# Mutating a minibinder against Tax1-binding protein 3

The starting design is a 75-residue, three-helix minibinder against Tax1-binding protein 3. All structures and binding outcomes here come from calculation, not measurement.

Target sequence: MALSLPSRLRLLQGTQTTHLLSIPTHPQLAFYLCQQRVEIHKLRQGENLILGFSIGGGIDQDPSQNPFSEDKTDKGIYVTRVSEGGPAEIAGLQIGDKIMQVNGWDMTMVTHDQARKRLTKRSEEVVRLLVTRQSLQKAVQQSMLS

Starting design: PSFEEMAERVVNKMEEAAREGPSAARLRSIARDYDEFVREVGRYGSPGERAYYGEIARDMMRVFMGLLRRWKASQ

Predicted starting complex, target first:
């Protein structure tokens, strides 16, 4: 291999103009984050309603432990595991998704336990999540449609 | 595939698109591999690997946005 990855990328960047400097705040990350709406129909097992995913994060947690975020100060709620074949997977939730809302309730400024309780209310068999997902594919697809 | 192999796949496709001209199909293919690369590094990477490949991903994004702009200008 004649050149390293960093060197190859620098050569490719040399064909660009300064117009890239007008990309939005925190530019490389902000424009590939896409909102997704995910509707989970919980699975009833006895008296329990099963979601099929696990969370990390919360304002009371160390944000540097989030392996899915480039912003190591982000104290949001994120998906750490999605059970194969479970309700969350069927609904299209993915590991690394940042949960912004659950049934309209804000999840961006909550403790870990508050987030868990909001997700596991026994009175709610359906939860509608608003998530942000690092997806360049979706961002590009949306850009091409306009 | 290793993180290095995933990164090389993205960079190879970007070099091809730069050389032969970005198309919608090429841009979608690069974006798909980029998303997989970033996801895998974030999920499985050590702190050192995330730091190193995070910088690689940042550089990839800069290159990609240039390719996307070339494509848009050609439409």
């Amino acid at each position: 291999m004649a050149l390293s990855l960093p060197s190859r990328l620098r050569l490719l960047q040399g064909t660009q103009t300064t117009h890239l400097l007008s990309i939005p705040t925190h530019p490389q990350l902000a424009f590939y984050l896409c909102q997704q709406r995910v509707e989970i129909h919980k699975l009833r097992q006895g008296e329990n309603l099963i979601l099929g995913f696990s969370i990390g994060g919360g304002i009371d947690q160390d944000p540097s432990q989030n392996p899915f975020s480039e912003d190591k100060t982000d104290k949001g709620i994120y998906v750490t595991r999605v059970s194969e074949g479970g309700p969350a997977e069927i609904a299209g939730l993915q590991i690394g998704d940042k949960i912004m809302q659950v049934n309209g309730w804000d999840m961006t400024m909550v403790t870990h336990d508050q987030a868990r309780k909001r997700l596991t209310k026994r009175s709610e068999e359906v939860v509608r999540l608003l998530v942000t997902r690092q997806s360049l594919q979706k961002a590009v697809q949306q850009s091409m449609l306009s | 595939p290793s993180f290095e192999e995933m990164a090389e796949r993205v960079v190879n496709k970007m070099e091809e698109a730069a050389r032969e001209g970005p198309s919608a199909a090429r841009l979608r293919s690069i974006a798909r591999d980029y998303d997989e690369f970033v996801r895998e590094v974030g999920r499985y990477g050590s702190p050192g690997e995330r730091a190193y490949y995070g910088e690689i991903a940042r550089d990839m994004m800069r290159v990609f946005m240039g390719l996307l702009r070339r494509w848009k200008a050609s439409q």

Binder helix 1 lies against target Leu5, Arg8, Leu9 and Leu12, and its Glu15 forms a salt bridge with that arginine. Helix 2 meets target Leu136, Gln137 and Met144, and reaches target Ile95 through Arg43. Helix 3 spans both surfaces: its Met60 and Val63 sit on target Leu9 and Leu12 respectively, and its Met61 and Phe64 on target Leu136.

## Trial 1

R58K, R69M and K72R leave computed binding about level. Binder position 58 loses target Gln28, position 69 gives up a faint contact with target Gln16, and position 72 still grazes target Ser143. The lost contacts appear to matter little in this pose, and the starting design remains the running best.

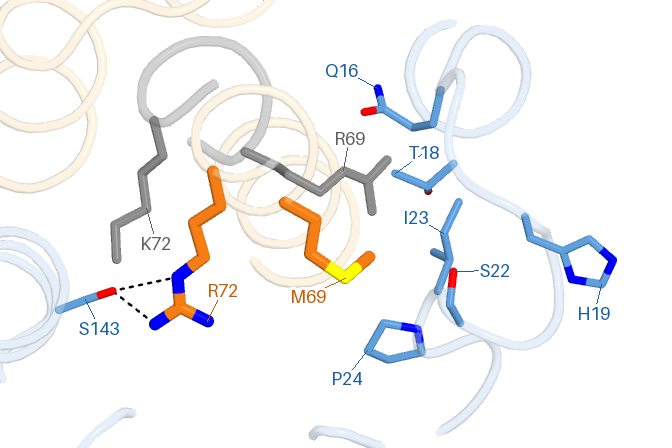
R69M and K72R near target Gln16 and Ser143, with old side chains gray, new ones orange and target residues blue. The close-ups each come from a single predicted structure, whose polar contacts are dashed; the description keeps to bonds found in a majority of the models.

## Trial 2

E8L, R32T and R62L are predicted to be harmless, but bring no gain and are not kept. Binder Leu8 rests on target Leu5 as the glutamate did, Thr32 hydrogen-bonds to target Gln137, and Leu62 only brushes target Gln13. These positions seem tolerant, although opposing effects could cancel.

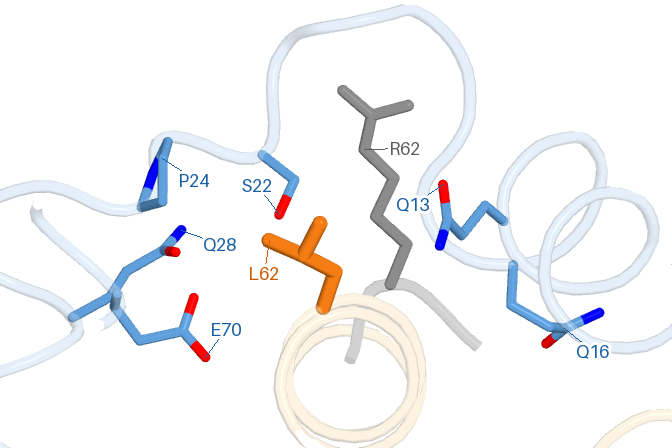
R62L with target Gln13, Gln16 and Glu70.

## Trial 3

E4R, E15R, L27Y and D59S are strongly disfavored by the calculation. The variant cannot be placed reliably, so its contacts are unknown. E15R puts a positive charge where the binder paired with target Arg8, making repulsion plausible, but the other mutations also alter interface residues.

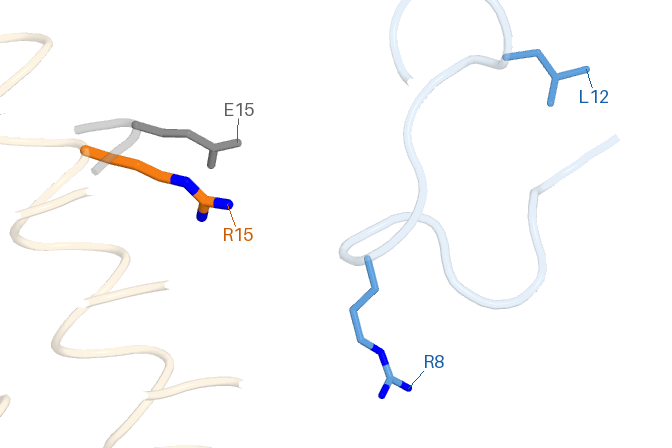
E15R with target Arg8 and Leu12.

## Trial 4

With L27Y, R32T and V63Q, the design ranks lower. No dependable pose emerges. Binder Leu27 lay against target Met144, and Val63 against target Leu12 and Gln13, so larger, more polar replacements may fit poorly. R32T, tolerated in trial 2, is a less likely cause.

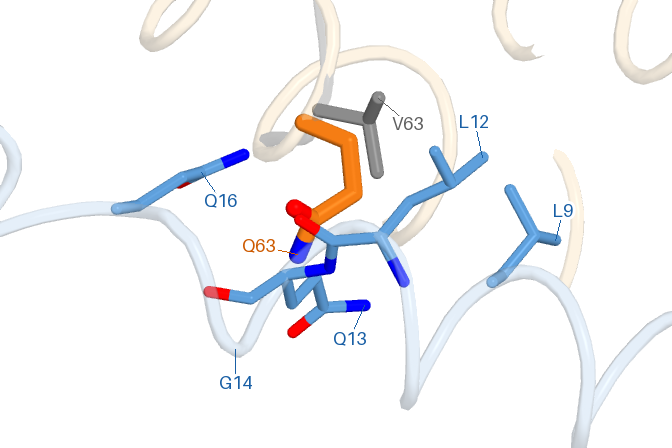
V63Q laid onto the earlier design's pose, with target Leu9, Leu12 and Gln13.

## Trial 5

R43F ranks about the same as the running best and is not kept. The ring retains target Ile95 and adds target Phe68, while binder Val63 loses target Gln13. The extra hydrophobic contact brings no net predicted benefit.

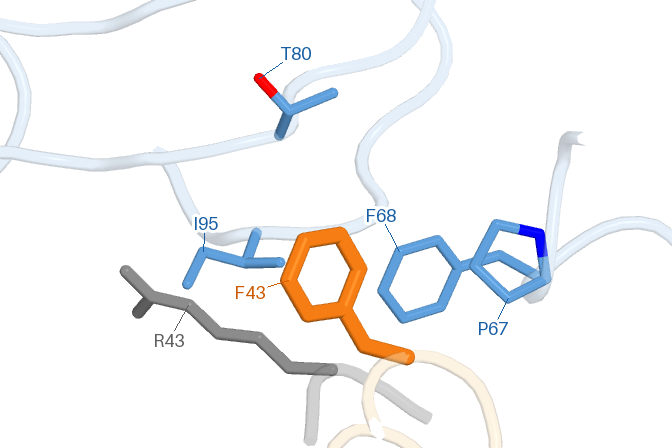
R43F with target Phe68 and Ile95.

## Trial 6

G66S makes no appreciable difference to computed binding. The binder trades a glancing contact with target Gln16 for one with target Thr17, which suggests a peripheral position. The glycine stays.

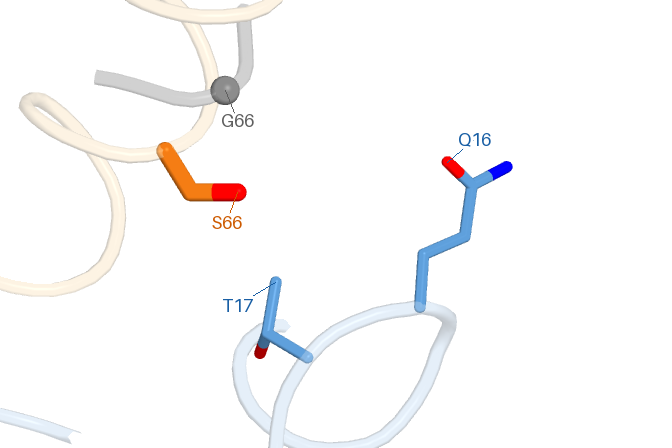
G66S with target Gln16 and Thr17.

## Trial 7

E8V, E15Y and I56V are expected to give a weaker binder. Its placement is uncertain. Tyrosine cannot reproduce the salt bridge from binder Glu15 to target Arg8, which echoes trial 3, though neither trial isolates that position.

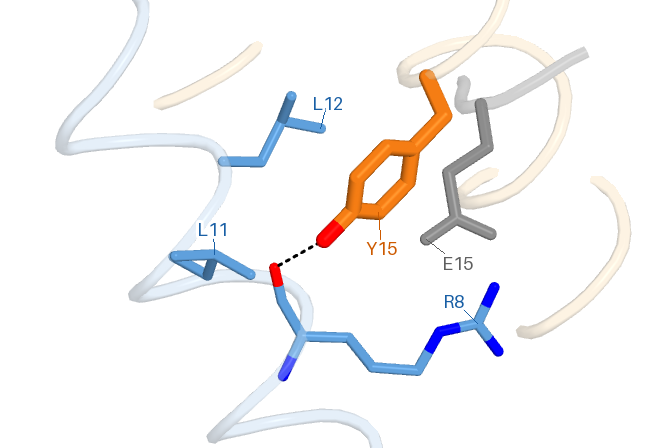
E15Y with target Arg8, Leu11 and Leu12.

## Trial 8

A31V, I56V and M61I raise computed binding and give a new running best. Binder Val31 brings more hydrophobic bulk to target Leu136 and Gln137. Ile61 keeps target Tyr32 and Leu136 while exchanging target Gln28 and Phe31 for Gln134, and Val56 largely withdraws from target Pro6 and Leu9.

The pose also shifts. Binder Arg43 and Tyr44 reach target Glu84, the tyrosine with a hydrogen bond, while binder Leu27, Arg32 and Asp35 lose some packing. The gain may come from this reseating, and no single mutation can be credited.

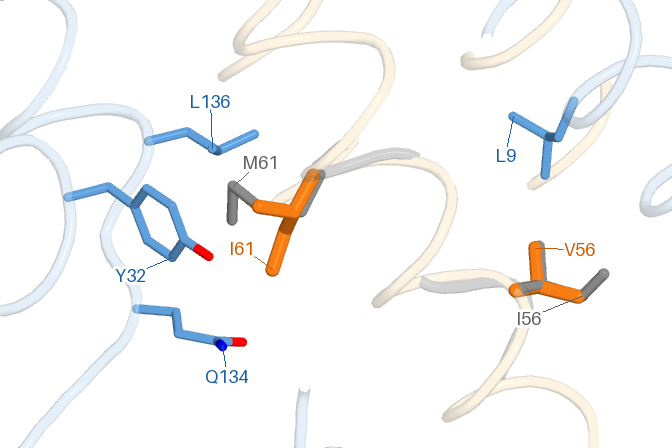
M61I and I56V, with the old binder laid onto the new pose, near target Leu9, Tyr32, Gln134 and Leu136.

## Trial 9

R43D is predicted to be very harmful. In the shifted pose, binder Arg43 lies against target Glu84 and forms a salt bridge with target Glu89. The variant has no reliable pose, but aspartate would probably be repelled by both acids. Phenylalanine was tolerated here before the shift, when the position faced different neighbors.

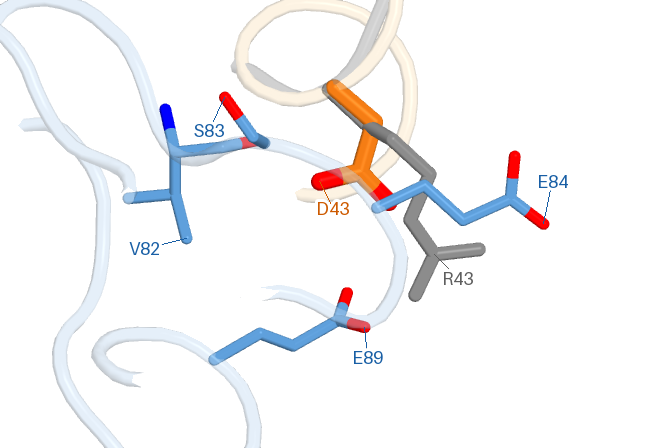
R43D laid onto the earlier design's pose, with target Glu84 and Glu89.

## Trial 10

E55S is favored by the calculation and joins the running best. Binder position 55 loses a salt bridge with target Lys72 and most of its contact with target Pro67, while binder Arg58 gains packing against target Glu70. Perhaps the small, neutral serine lets the arginine settle against this loop, and exposed salt bridges are often worth little.

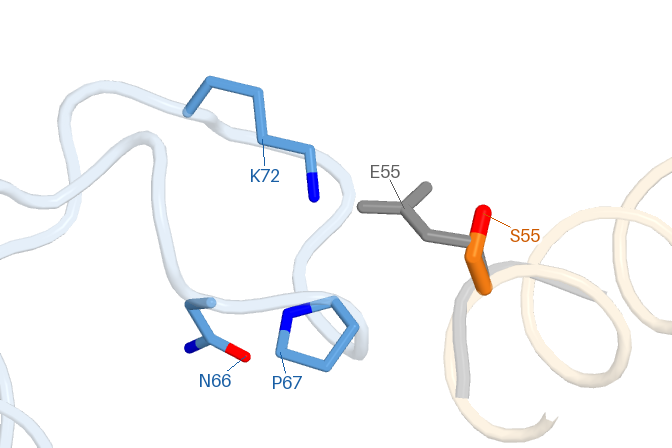
E55S with target Asn66, Pro67 and Lys72.

## Trial 11

Computed binding falls sharply with G42Y, R58K and R69V. Binder Gly42 made a backbone hydrogen bond with target Val82; tyrosine instead leans on target Phe68 and Ile95. Binder Arg58 lay along target Phe68 to Glu70, pairing with the glutamate, whereas lysine sits near the like charge of target Lys72. The hydrogen bond from binder Tyr44 to target Glu84 also goes. Any of these could contribute, while binder position 69 stays marginal.

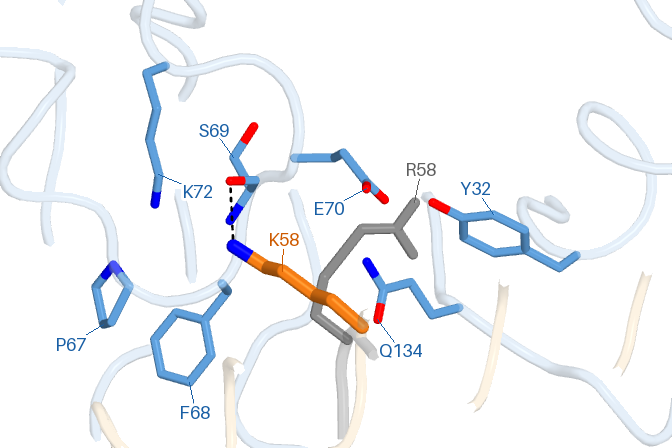
R58K with target Phe68, Ser69, Glu70 and Lys72.

## Trial 12

G42I alone ranks far lower. The complex cannot be modelled with confidence. A branched side chain probably blocks the close backbone approach to target Val82, and a need for glycine would also fit the tyrosine result in trial 11.

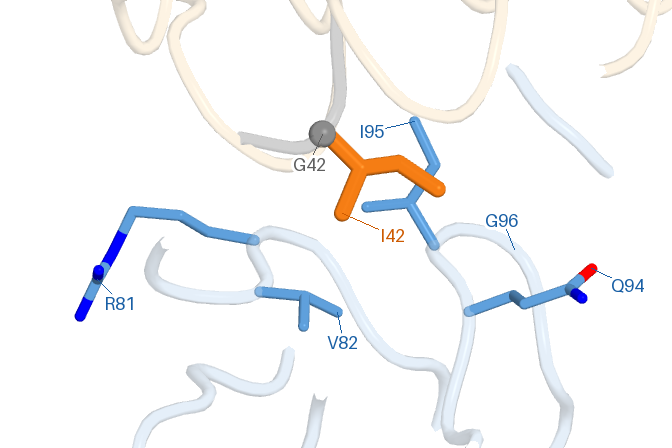
G42I laid onto the earlier design's pose, with target Arg81, Val82 and Ile95.

## Trial 13

A24Q, G54Y and R58K are expected to make a much weaker binder. Binder Gln24 keeps target Met144, Tyr54 spreads over target Pro67, Phe68 and Ile95, and Lys58 has only a hydrogen bond to the backbone of target Ser69. Meanwhile binder Val38 loses target Ile95, and Gly42 its bond to target Val82. The new ring may wedge helix 2 away, though its effect cannot be separated from the others.

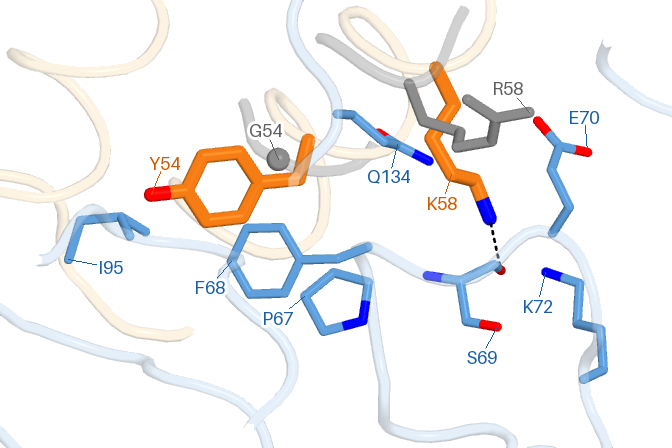
R58K and G54Y with target Pro67, Phe68, Ser69 and Ile95.

## Trial 14

The calculation strongly disfavors R28V, R43E, R58S and W71F. Without a trustworthy pose, only the old contacts offer clues. R43E reverses the charge facing target Glu84 and Glu89, as in trial 9, and R58S removes the partner of target Glu70. The other two mutations shrink side chains that rested on target Met144.

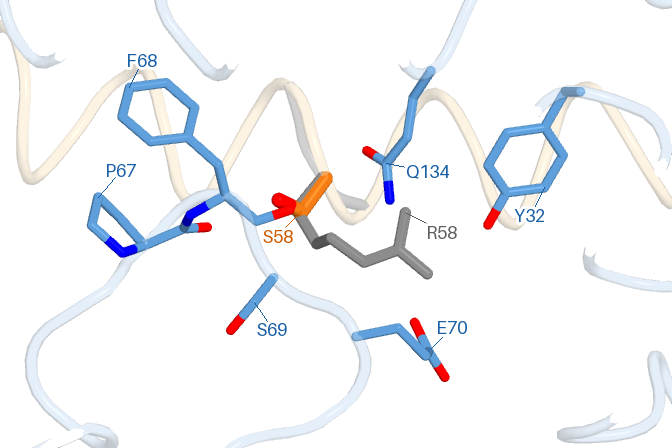
R58S laid onto the earlier design's pose, with target Phe68, Ser69 and Glu70.

## Trial 15

A24P, V31A and Y34Q send computed binding far down. All three positions keep their target partners, but binder Leu27, Arg32 and Asp35 regain their starting contacts, while Val38, Gly42 and Tyr44 lose their links to target Ile95, Val82 and Glu84. This resembles a reversal of the trial 8 shift, suggesting that bulk against target Leu136 helps position helix 2.

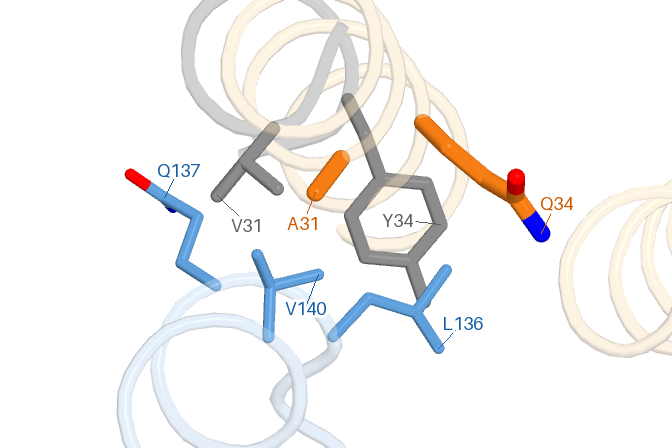
V31A and Y34Q with target Leu136, Gln137 and Val140.

## Trial 16

E40A, A51R, I61F and K72R are predicted to be helpful together, and all enter the running best. Binder Phe61 meets target Tyr32, Gln134 and Leu136 as isoleucine did, and its larger ring may fill that site better. Binder Arg62 gains a hydrogen bond to target Gln13. Binder positions 40 and 51 make little or no contact, and Arg72 keeps a hydrogen bond to the backbone of target Ser143 but loses target Ser146. The ring is a plausible contributor, but is not tested alone.

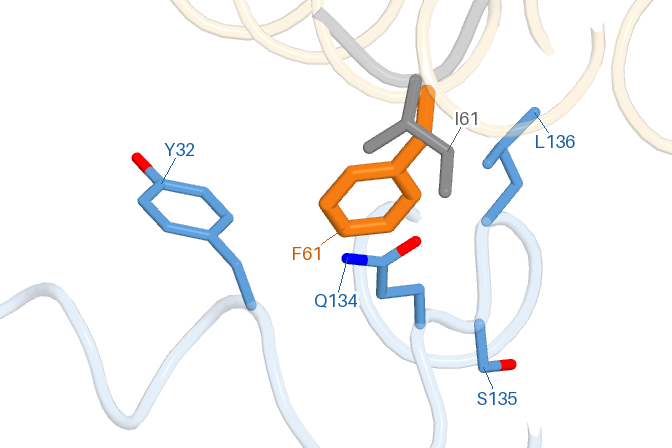
I61F with target Tyr32, Gln134 and Leu136.

## Trial 17

L68M ranks lower. Binder Leu68 nestles among target Ala139, Val140 and Ser143. Methionine loses the alanine, and binder Arg72 loses its hydrogen bond to target Ser143. Branched leucine seems to fit this helical surface better than a flexible chain of similar size.

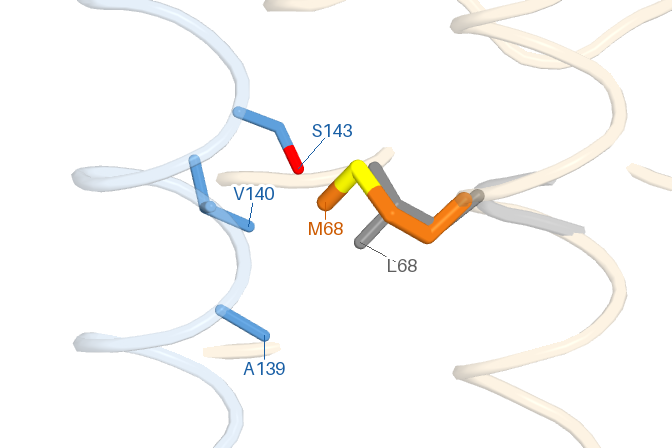
L68M with target Ala139, Val140 and Ser143.

## Trial 18

V31A, D35E, Y44F and F61M are predicted to be very harmful. Binder Glu35 gains hydrogen bonds to target Ser135 and Gln137, but Phe44 lacks the hydroxyl that bonded to target Glu84, and Met61 loses target Tyr32. Binder Ala31 keeps its neighbors, while Val38 and Val41 leave target Ile95. As in trial 15, gains near target Gln137 apparently fail to offset losses farther along helix 2.

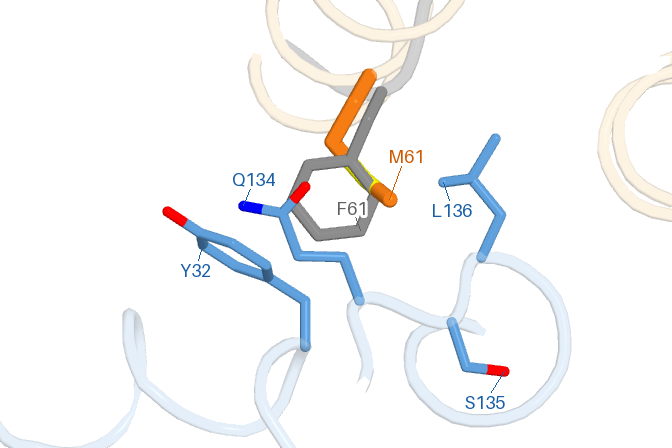
F61M with target Tyr32, Gln134 and Leu136.

## The final design

The overall best is the design from trial 16, which ranks far higher than the start and has a confidently predicted interface. It carries A31V, E40A, A51R, E55S, I56V, M61F and K72R.

Final sequence: PSFEEMAERVVNKMEEAAREGPSAARLRSIVRDYDEFVRAVGRYGSPGERRYYGSVARDMFRVFMGLLRRWRASQ

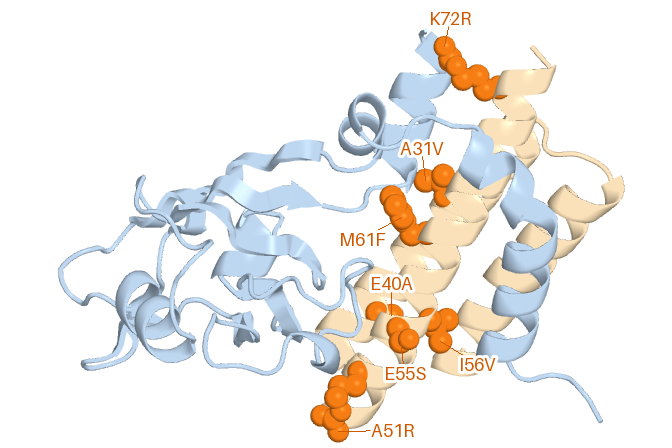
The final complex, with the target pale blue, the binder pale orange and side chains that differ from the start as orange spheres.

## What this target wants

Single mutations give the clearest guidance. The predictions favor glycine at binder position 42, beside the backbone of target Val82, and arginine at 43, facing target Glu84 and Glu89. They also prefer serine to glutamate at 55, near target Pro67, and leucine to methionine at 68, against target Ala139 and Val140.

Grouped mutations, less conclusively, favor hydrophobic bulk around target Leu136 from binder Val31, Tyr34 and Phe61. They also support matched polar partners: binder Glu15 for target Arg8, Tyr44 for target Glu84, and Arg58 along the target loop from Pro67 to Glu70.

The predictions disfavor bulk at binder position 42 and possibly 54, acids at 43, and added contacts that come at the expense of helix 2's hold on target Val82, Glu84 and Ile95.